Designing a minibinder for ribosomal protein eL20

An aspartate on a target helix sets a negative charge right beside a patch of hydrophobic side chains. It marks the site addressed here on the large ribosomal subunit protein eL20 from Thermoprotei.

Target sequence: MSEAAKVKVFVVEGRMLLSHDKFPEWHKFKVFVTALKEKDALEKVYSDLGSRHKLKRYHIKVQNVREASLDEVTDAHILSILGATRVK

Starting minibinder, 63 residues: SNVYKIVAGDRIFELEADSPYYVVEVLMILMEKYGGEVEVYVEENEEALREVLRILEERLAQQ

Folding the sequences together gives this model.
Amino acid sequence: MSEAAKVKVFVVEGRMLLSHDKFPEWHKFKVFVTALKEKDALEKVYSDLGSRHKLKRYHIKVQNVREASLDEVTDAHILSILGATRVK
Amino acid sequence: SNVYKIVAGDRIFELEADSPYYVVEVLMILMEKYGGEVEVYVEENEEALREVLRILEERLAQQ
Repeated sequence: MSEAAKVKVFVVEGRMLLSHDKFPEWHKFKVFVTALKEKDALEKVYSDLGSRHKLKRYHIKVQNVREASLDEVTDAHILSILGATRVK
Repeated sequence: SNVYKIVAGDRIFELEADSPYYVVEVLMILMEKYGGEVEVYVEENEEALREVLRILEERLAQQ
């Protein structure tokens, strides 16, 4: 086995505390991310959801990390093909 | 609550939220990171998506 460096798609699920001074609430999130290892996927999720000072690491509670199934990956790809409202 | 899917870079985020203001908050975070390569979908409630986009436009105009 020459390469263990095969890129995988991970699903990371959890809750994040959206920081409104008015009414903070925990909101469910689910992120599909490519990575070599589970640890790398988690680091990407923390980085993606926590910008400079909006979400600290303790505002992001990861509840599940797993490799995505083929059906899940296909649905994500299909969504990217379908027409979408581009923000910019 | 509504379920939104947000495509940013090579990642897809799925967010369940009752308030469009929370969805806009997530979009602004992701837009800062991914430089405007962000797309947003709603699974069912297209009126909710229109409200998200309206609020987002207001927030961006204040920058």

That aspartate is target Asp48, which faces the binder's second strand and first helix. The second strand also pairs with the target backbone from Lys28 to Phe32, while the third pairs with target Thr85 and Val87. All structures and outcomes are computed rather than measured, with each change judged by how the predicted interface responds. Each variant is made from, and compared with, the best design so far, called the reference.

1. Leu15→Glu with Tyr34→His comes out far behind in the prediction. In the reference, Leu15 on the second strand grazes target Met16, His27 and Lys28, and Tyr34 on the first helix hydrogen-bonds to target Asp48. The variant cannot be placed reliably. A charge in a partly nonpolar spot or the loss of the tyrosine hydroxyl could be responsible.

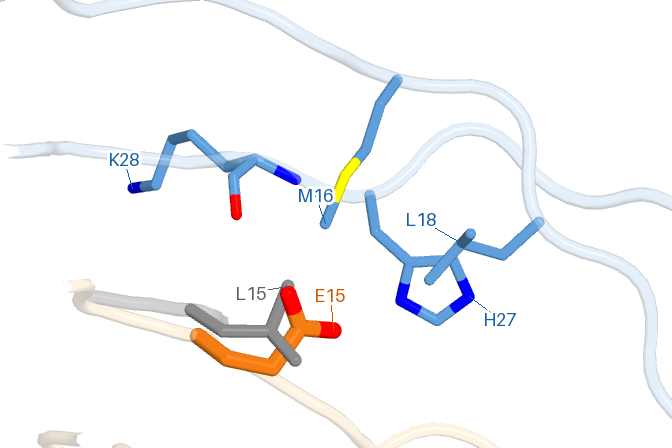
Leu15→Glu near target Met16, Leu18, His27 and Lys28, with the old side chain gray, the new one orange and target residues blue. Here and below, any dashes link polar atoms that lie close in one sampled model; the text follows the consensus of the predictions, so the two can differ.

2. Arg11→Glu ranks far lower. Arg11, on the second strand, forms a salt bridge with target Asp48, although it also lies near the like charge of target Lys44. With glutamate, no dependable complex emerges. Repulsion from the aspartate probably outweighs any attraction to the lysine.

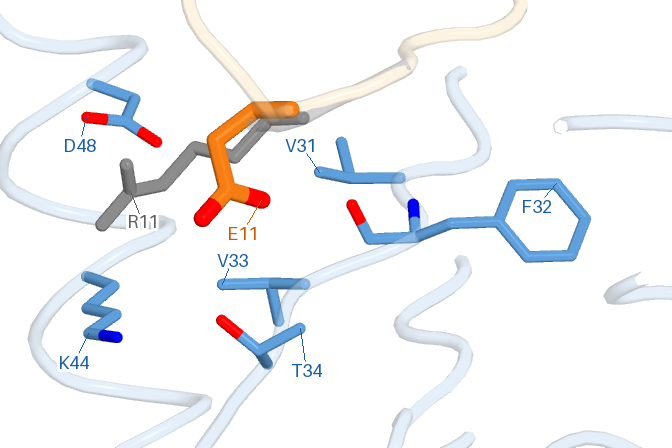
Arg11→Glu laid onto the earlier pose, with target Val33, Lys44 and Asp48.

3. Lys5→Tyr with Leu56→Arg comes out ahead, and both are carried forward. On the first strand, Lys5 rests against target Leu79, whereas tyrosine meets target Ile81. On the second helix, Leu56 touches target Val87, but arginine finds no stable partner. Binder Ile12 also shifts its packing from target Phe32 and Ala76 to Ile81. An aromatic ring may suit this nonpolar stretch better than lysine, though neither replacement is tested alone.

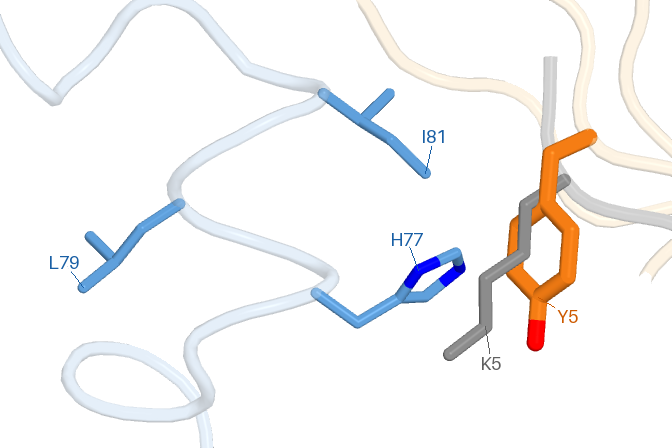
Lys5→Tyr beside target His77, Leu79 and Ile81.

4. Glu25→Asp with Leu30→Arg is predicted to be very harmful. Both sit on the first helix, where binder Glu25 touches target Leu18 and hydrogen-bonds to the backbone of target Ser19, and Leu30 lies against target Asp48. The variant's placement is uncertain. Aspartate may be too short for that bond, or arginine may fit poorly despite the acid nearby.

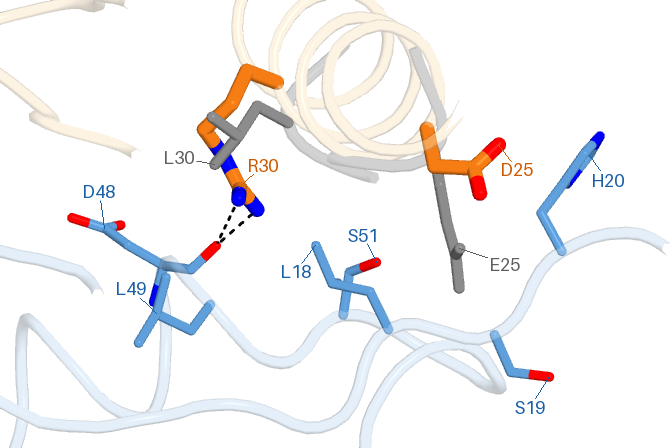
Glu25→Asp and Leu30→Arg, with target Leu18, Ser19, Asp48 and Leu49.

5. Ala17→Thr falls far behind the reference. Ala17, on the second strand, only brushes target His27, yet threonine leaves no reliable predicted complex. So light a contact does not explain the result, though a branched side chain may be too bulky here.

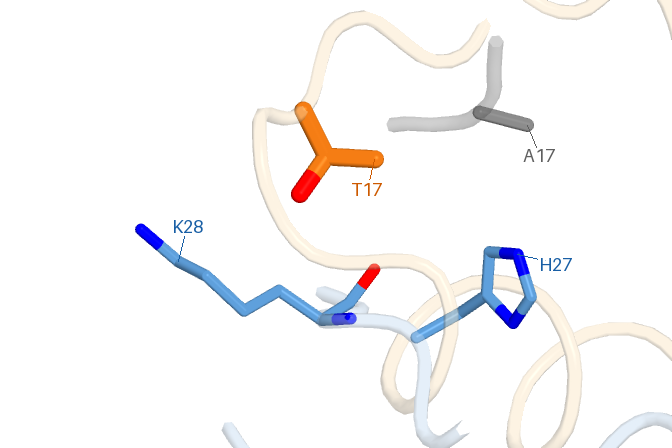
Ala17→Thr laid onto the earlier pose, with target His27 and Lys28.

6. Phe13→Met with Glu32→Gln ranks much lower. Phe13 on the second strand nestles against target Val31, Asp48 and Leu49, and Glu32 on the first helix touches target Lys54. Neither new residue holds a contact, and binder Leu15 loses target Leu18. Flexible methionine may be a poor substitute for the ring, but the glutamine could also contribute.

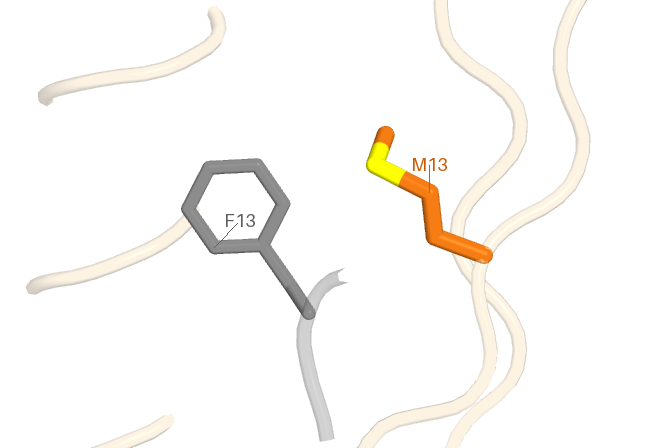
Phe13→Met, with the old binder laid onto the new pose.

7. Val26→Leu is predicted to be helpful and joins the reference. Valine at this first-helix position touches target Leu18, while leucine reaches target Met16. Elsewhere, binder Tyr5 moves to target Leu79, and binder Ile12 returns to target Phe32 and Ala76. The longer nonpolar side chain probably fills the space between helix and target more fully.

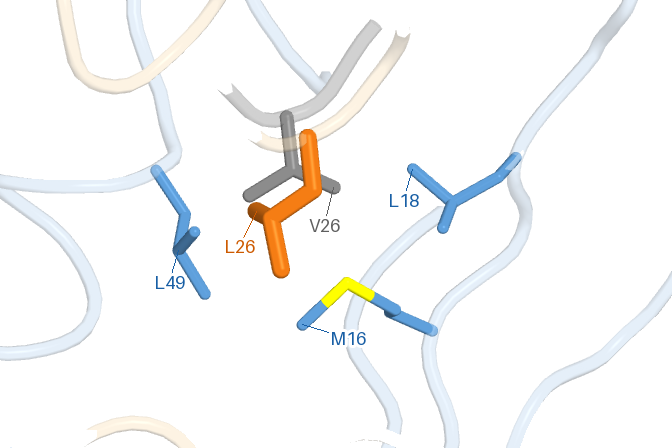
Val26→Leu among target Met16, Leu18 and Leu49.

8. Ala17→Ser ranks about level with the reference and is not kept. Serine turns alanine's glancing contact with target His27 into a hydrogen bond, while binder Glu39 loses its salt bridge to target Arg86. Since a hydroxyl is tolerated, threonine's extra methyl group is the likelier problem in variant 5.

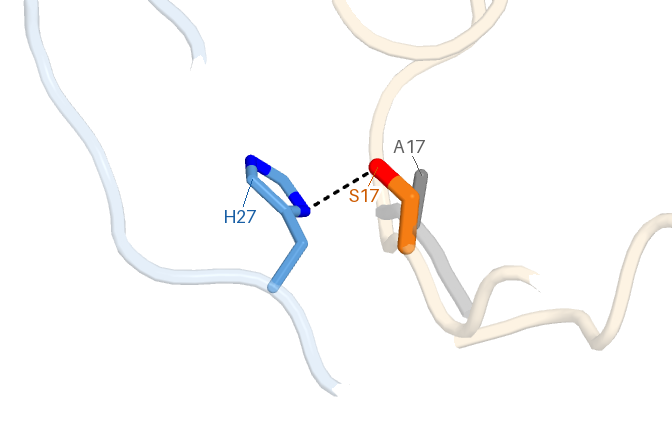
Ala17→Ser next to target His27.

9. Asp18→Glu with Lys33→Ser is predicted to be harmless, and the reference stands. Loop residue Asp18 lies near the like charge of target Glu25, whereas glutamate makes no lasting contact. On the first helix, Lys33 gives up a salt bridge with target Asp48, but serine hydrogen-bonds to that residue's backbone. These exchanges may roughly cancel.

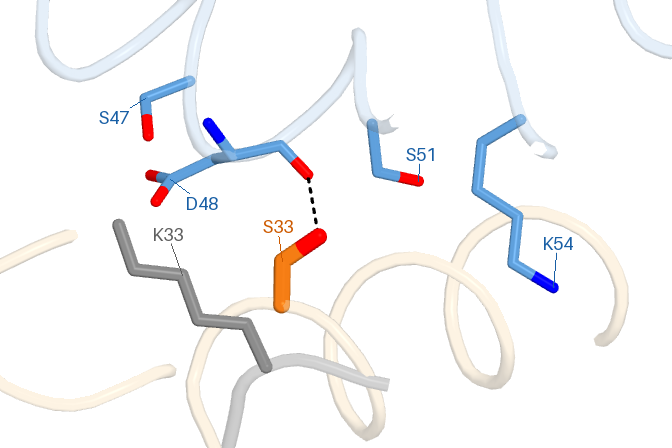
Lys33→Ser with target Ser47, Asp48, Ser51 and Lys54.

10. Ile12→Ala with Glu25→Asn comes out far behind. Ile12 on the second strand pairs with the backbone of target Phe32 and packs against that residue and target Ala76, while binder Glu25 touches target Ser19. Both positions disengage, the binder shifts, and its Glu16 loses backbone pairing with target Lys28. Isoleucine's bulk may steady the strand, although both variants that shorten position 25 also fare badly.

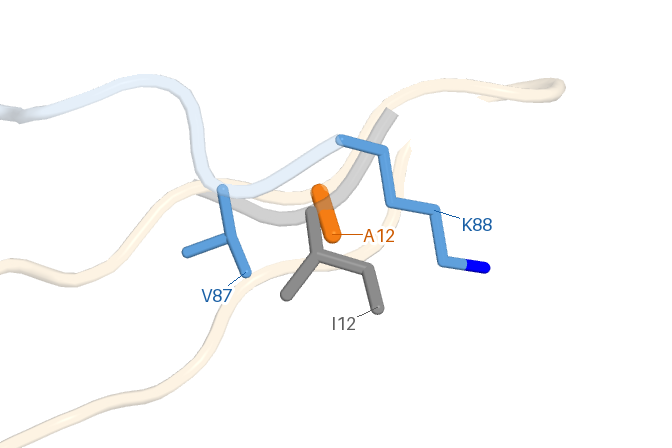
Ile12→Ala, with the old binder laid onto the new pose and target Val87 and Lys88 drawn.

11. Phe13→Trp with Tyr41→Ser ranks higher and becomes the reference. Tryptophan keeps phenylalanine's contacts with target Val31 and Leu49, leaves Asp48, and extends to Met16 and Phe29. On the third strand, serine trades tyrosine's packing against target Leu79 for a hydrogen bond to the backbone of target Ser80. The larger ring plausibly fills the hydrophobic patch better, but the gain belongs to the pair.

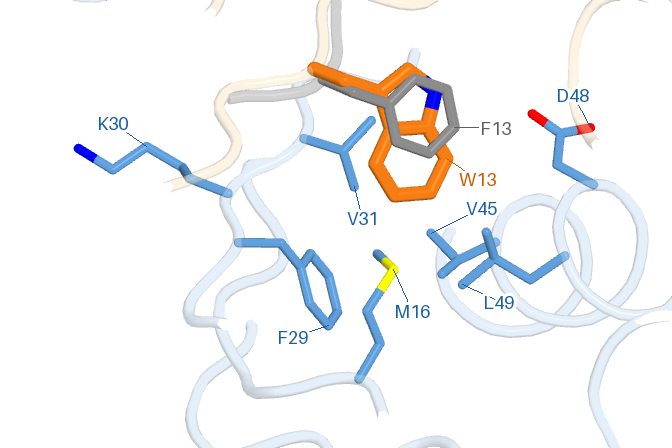
Phe13→Trp among target Met16, Phe29, Val31 and Leu49.

12. Ile12→Trp is predicted to be strongly harmful. Isoleucine now fits against target Phe32, Ala76 and His77, and with tryptophan the binder has no trustworthy placement. The large ring probably crowds this space and disturbs strand pairing. Together with variant 10, this suggests a preference for medium size.

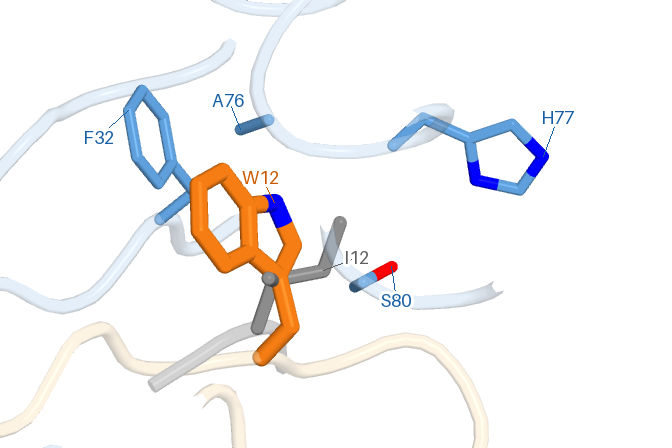
Ile12→Trp laid onto the earlier pose, with target Phe32, Ala76, His77 and Ser80.

13. Glu39→Ser leaves the ranking essentially unchanged and is not adopted. Glu39 on the third strand lies against target Arg86, whereas serine only skims the target from Ala84 to Val87. The backbone bonds of neighboring binder Val38 and Val40 probably matter more than this side chain.

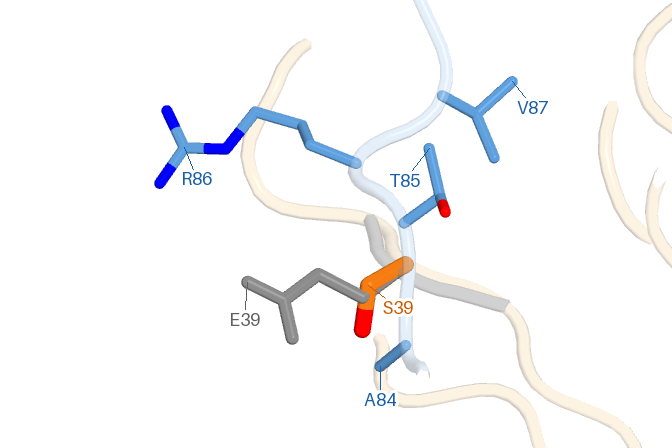
Glu39→Ser alongside target Ala84, Thr85, Arg86 and Val87.

14. Arg11→Ile with Glu16→Gln ranks lower. Isoleucine touches target Val33 but cannot replace arginine's salt bridge with target Asp48. Further along the second strand, glutamine preserves the backbone bond to target Lys28. The lost bridge is the likelier cause, though it is not isolated, and removing the charge appears less costly than reversing it in variant 2.

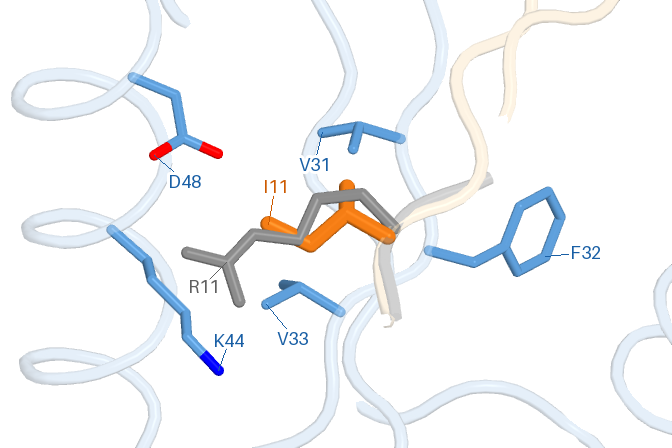
Arg11→Ile with target Val31, Val33, Lys44 and Asp48.

15. Tyr22→Gly with Met31→Val comes out about even, so neither is retained. On the first helix, Tyr22 covers target Leu18, His20 and His27 and hydrogen-bonds to the backbone of target Phe23; glycine gives up nearly all of this. Valine keeps methionine's contacts with target Val87 and Lys88. New interactions, including a salt bridge from binder Asp10 to target Lys44, may compensate. A residue with extensive contacts can thus be dispensable in the prediction.

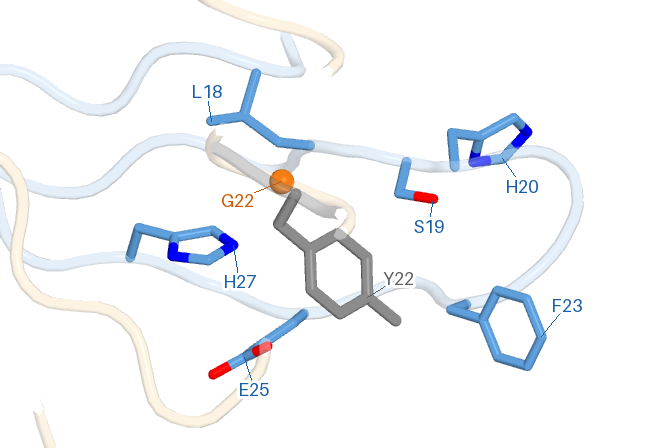
Tyr22→Gly near target Leu18, His20, Phe23 and His27.

16. Ile29→Tyr with Tyr34→Lys comes out behind in the prediction. On the first helix, Tyr29 keeps isoleucine's contacts with target Lys54 and Leu55, exchanges target Leu49 for Leu18, and adds a backbone hydrogen bond to target Lys54. Lys34 loses tyrosine's hydrogen bond to target Asp48, and binder Lys33 loses its salt bridge there too. The looser hold on the aspartate may explain the decline, but either replacement could be responsible.

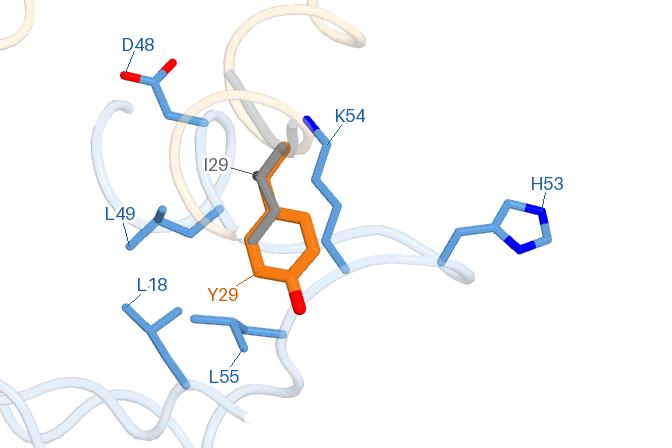
Ile29→Tyr with target Leu18, Leu49, Lys54 and Leu55.

The best design overall is variant 11, which carries Lys5→Tyr, Phe13→Trp, Val26→Leu, Tyr41→Ser and Leu56→Arg. It ranks far above the start, and its interface is predicted with confidence. In this complex, binder Arg56 does reach the target, touching Val87 and hydrogen-bonding to the backbone of Lys88.

Final sequence: SNVYYIVAGDRIWELEADSPYYVVELLMILMEKYGGEVEVSVEENEEALREVLRIREERLAQQ

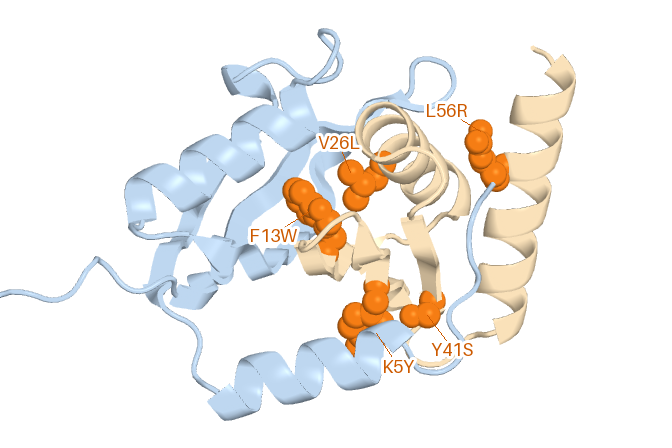
The final complex, with the target pale blue, the binder pale orange and side chains that differ from the start as orange spheres.

The predictions favor a binder that pairs backbones in two places: positions 12, 14 and 16 with the target strand from Lys28 to Phe32, and positions 38 and 40 with the target's tail. Over the hydrophobic patch of target Met16, Phe29, Val31 and Leu49, they favor leucine at 26 and probably a large aromatic at 13. Around target Asp48, they favor arginine at 11 and, on evidence from paired replacements only, tyrosine at 34. Binder position 12 appears to need a medium nonpolar side chain, and 17 a small, unbranched one.

Binder positions 22, 31, 33 and 39 tolerate the smaller residues tried. The clearest things to avoid, as predicted, are an acid at 11, tryptophan at 12 and threonine at 17. Charges at 15 or 30 and shorter side chains at 12 or 25 are also suspect, although each is seen only alongside another replacement.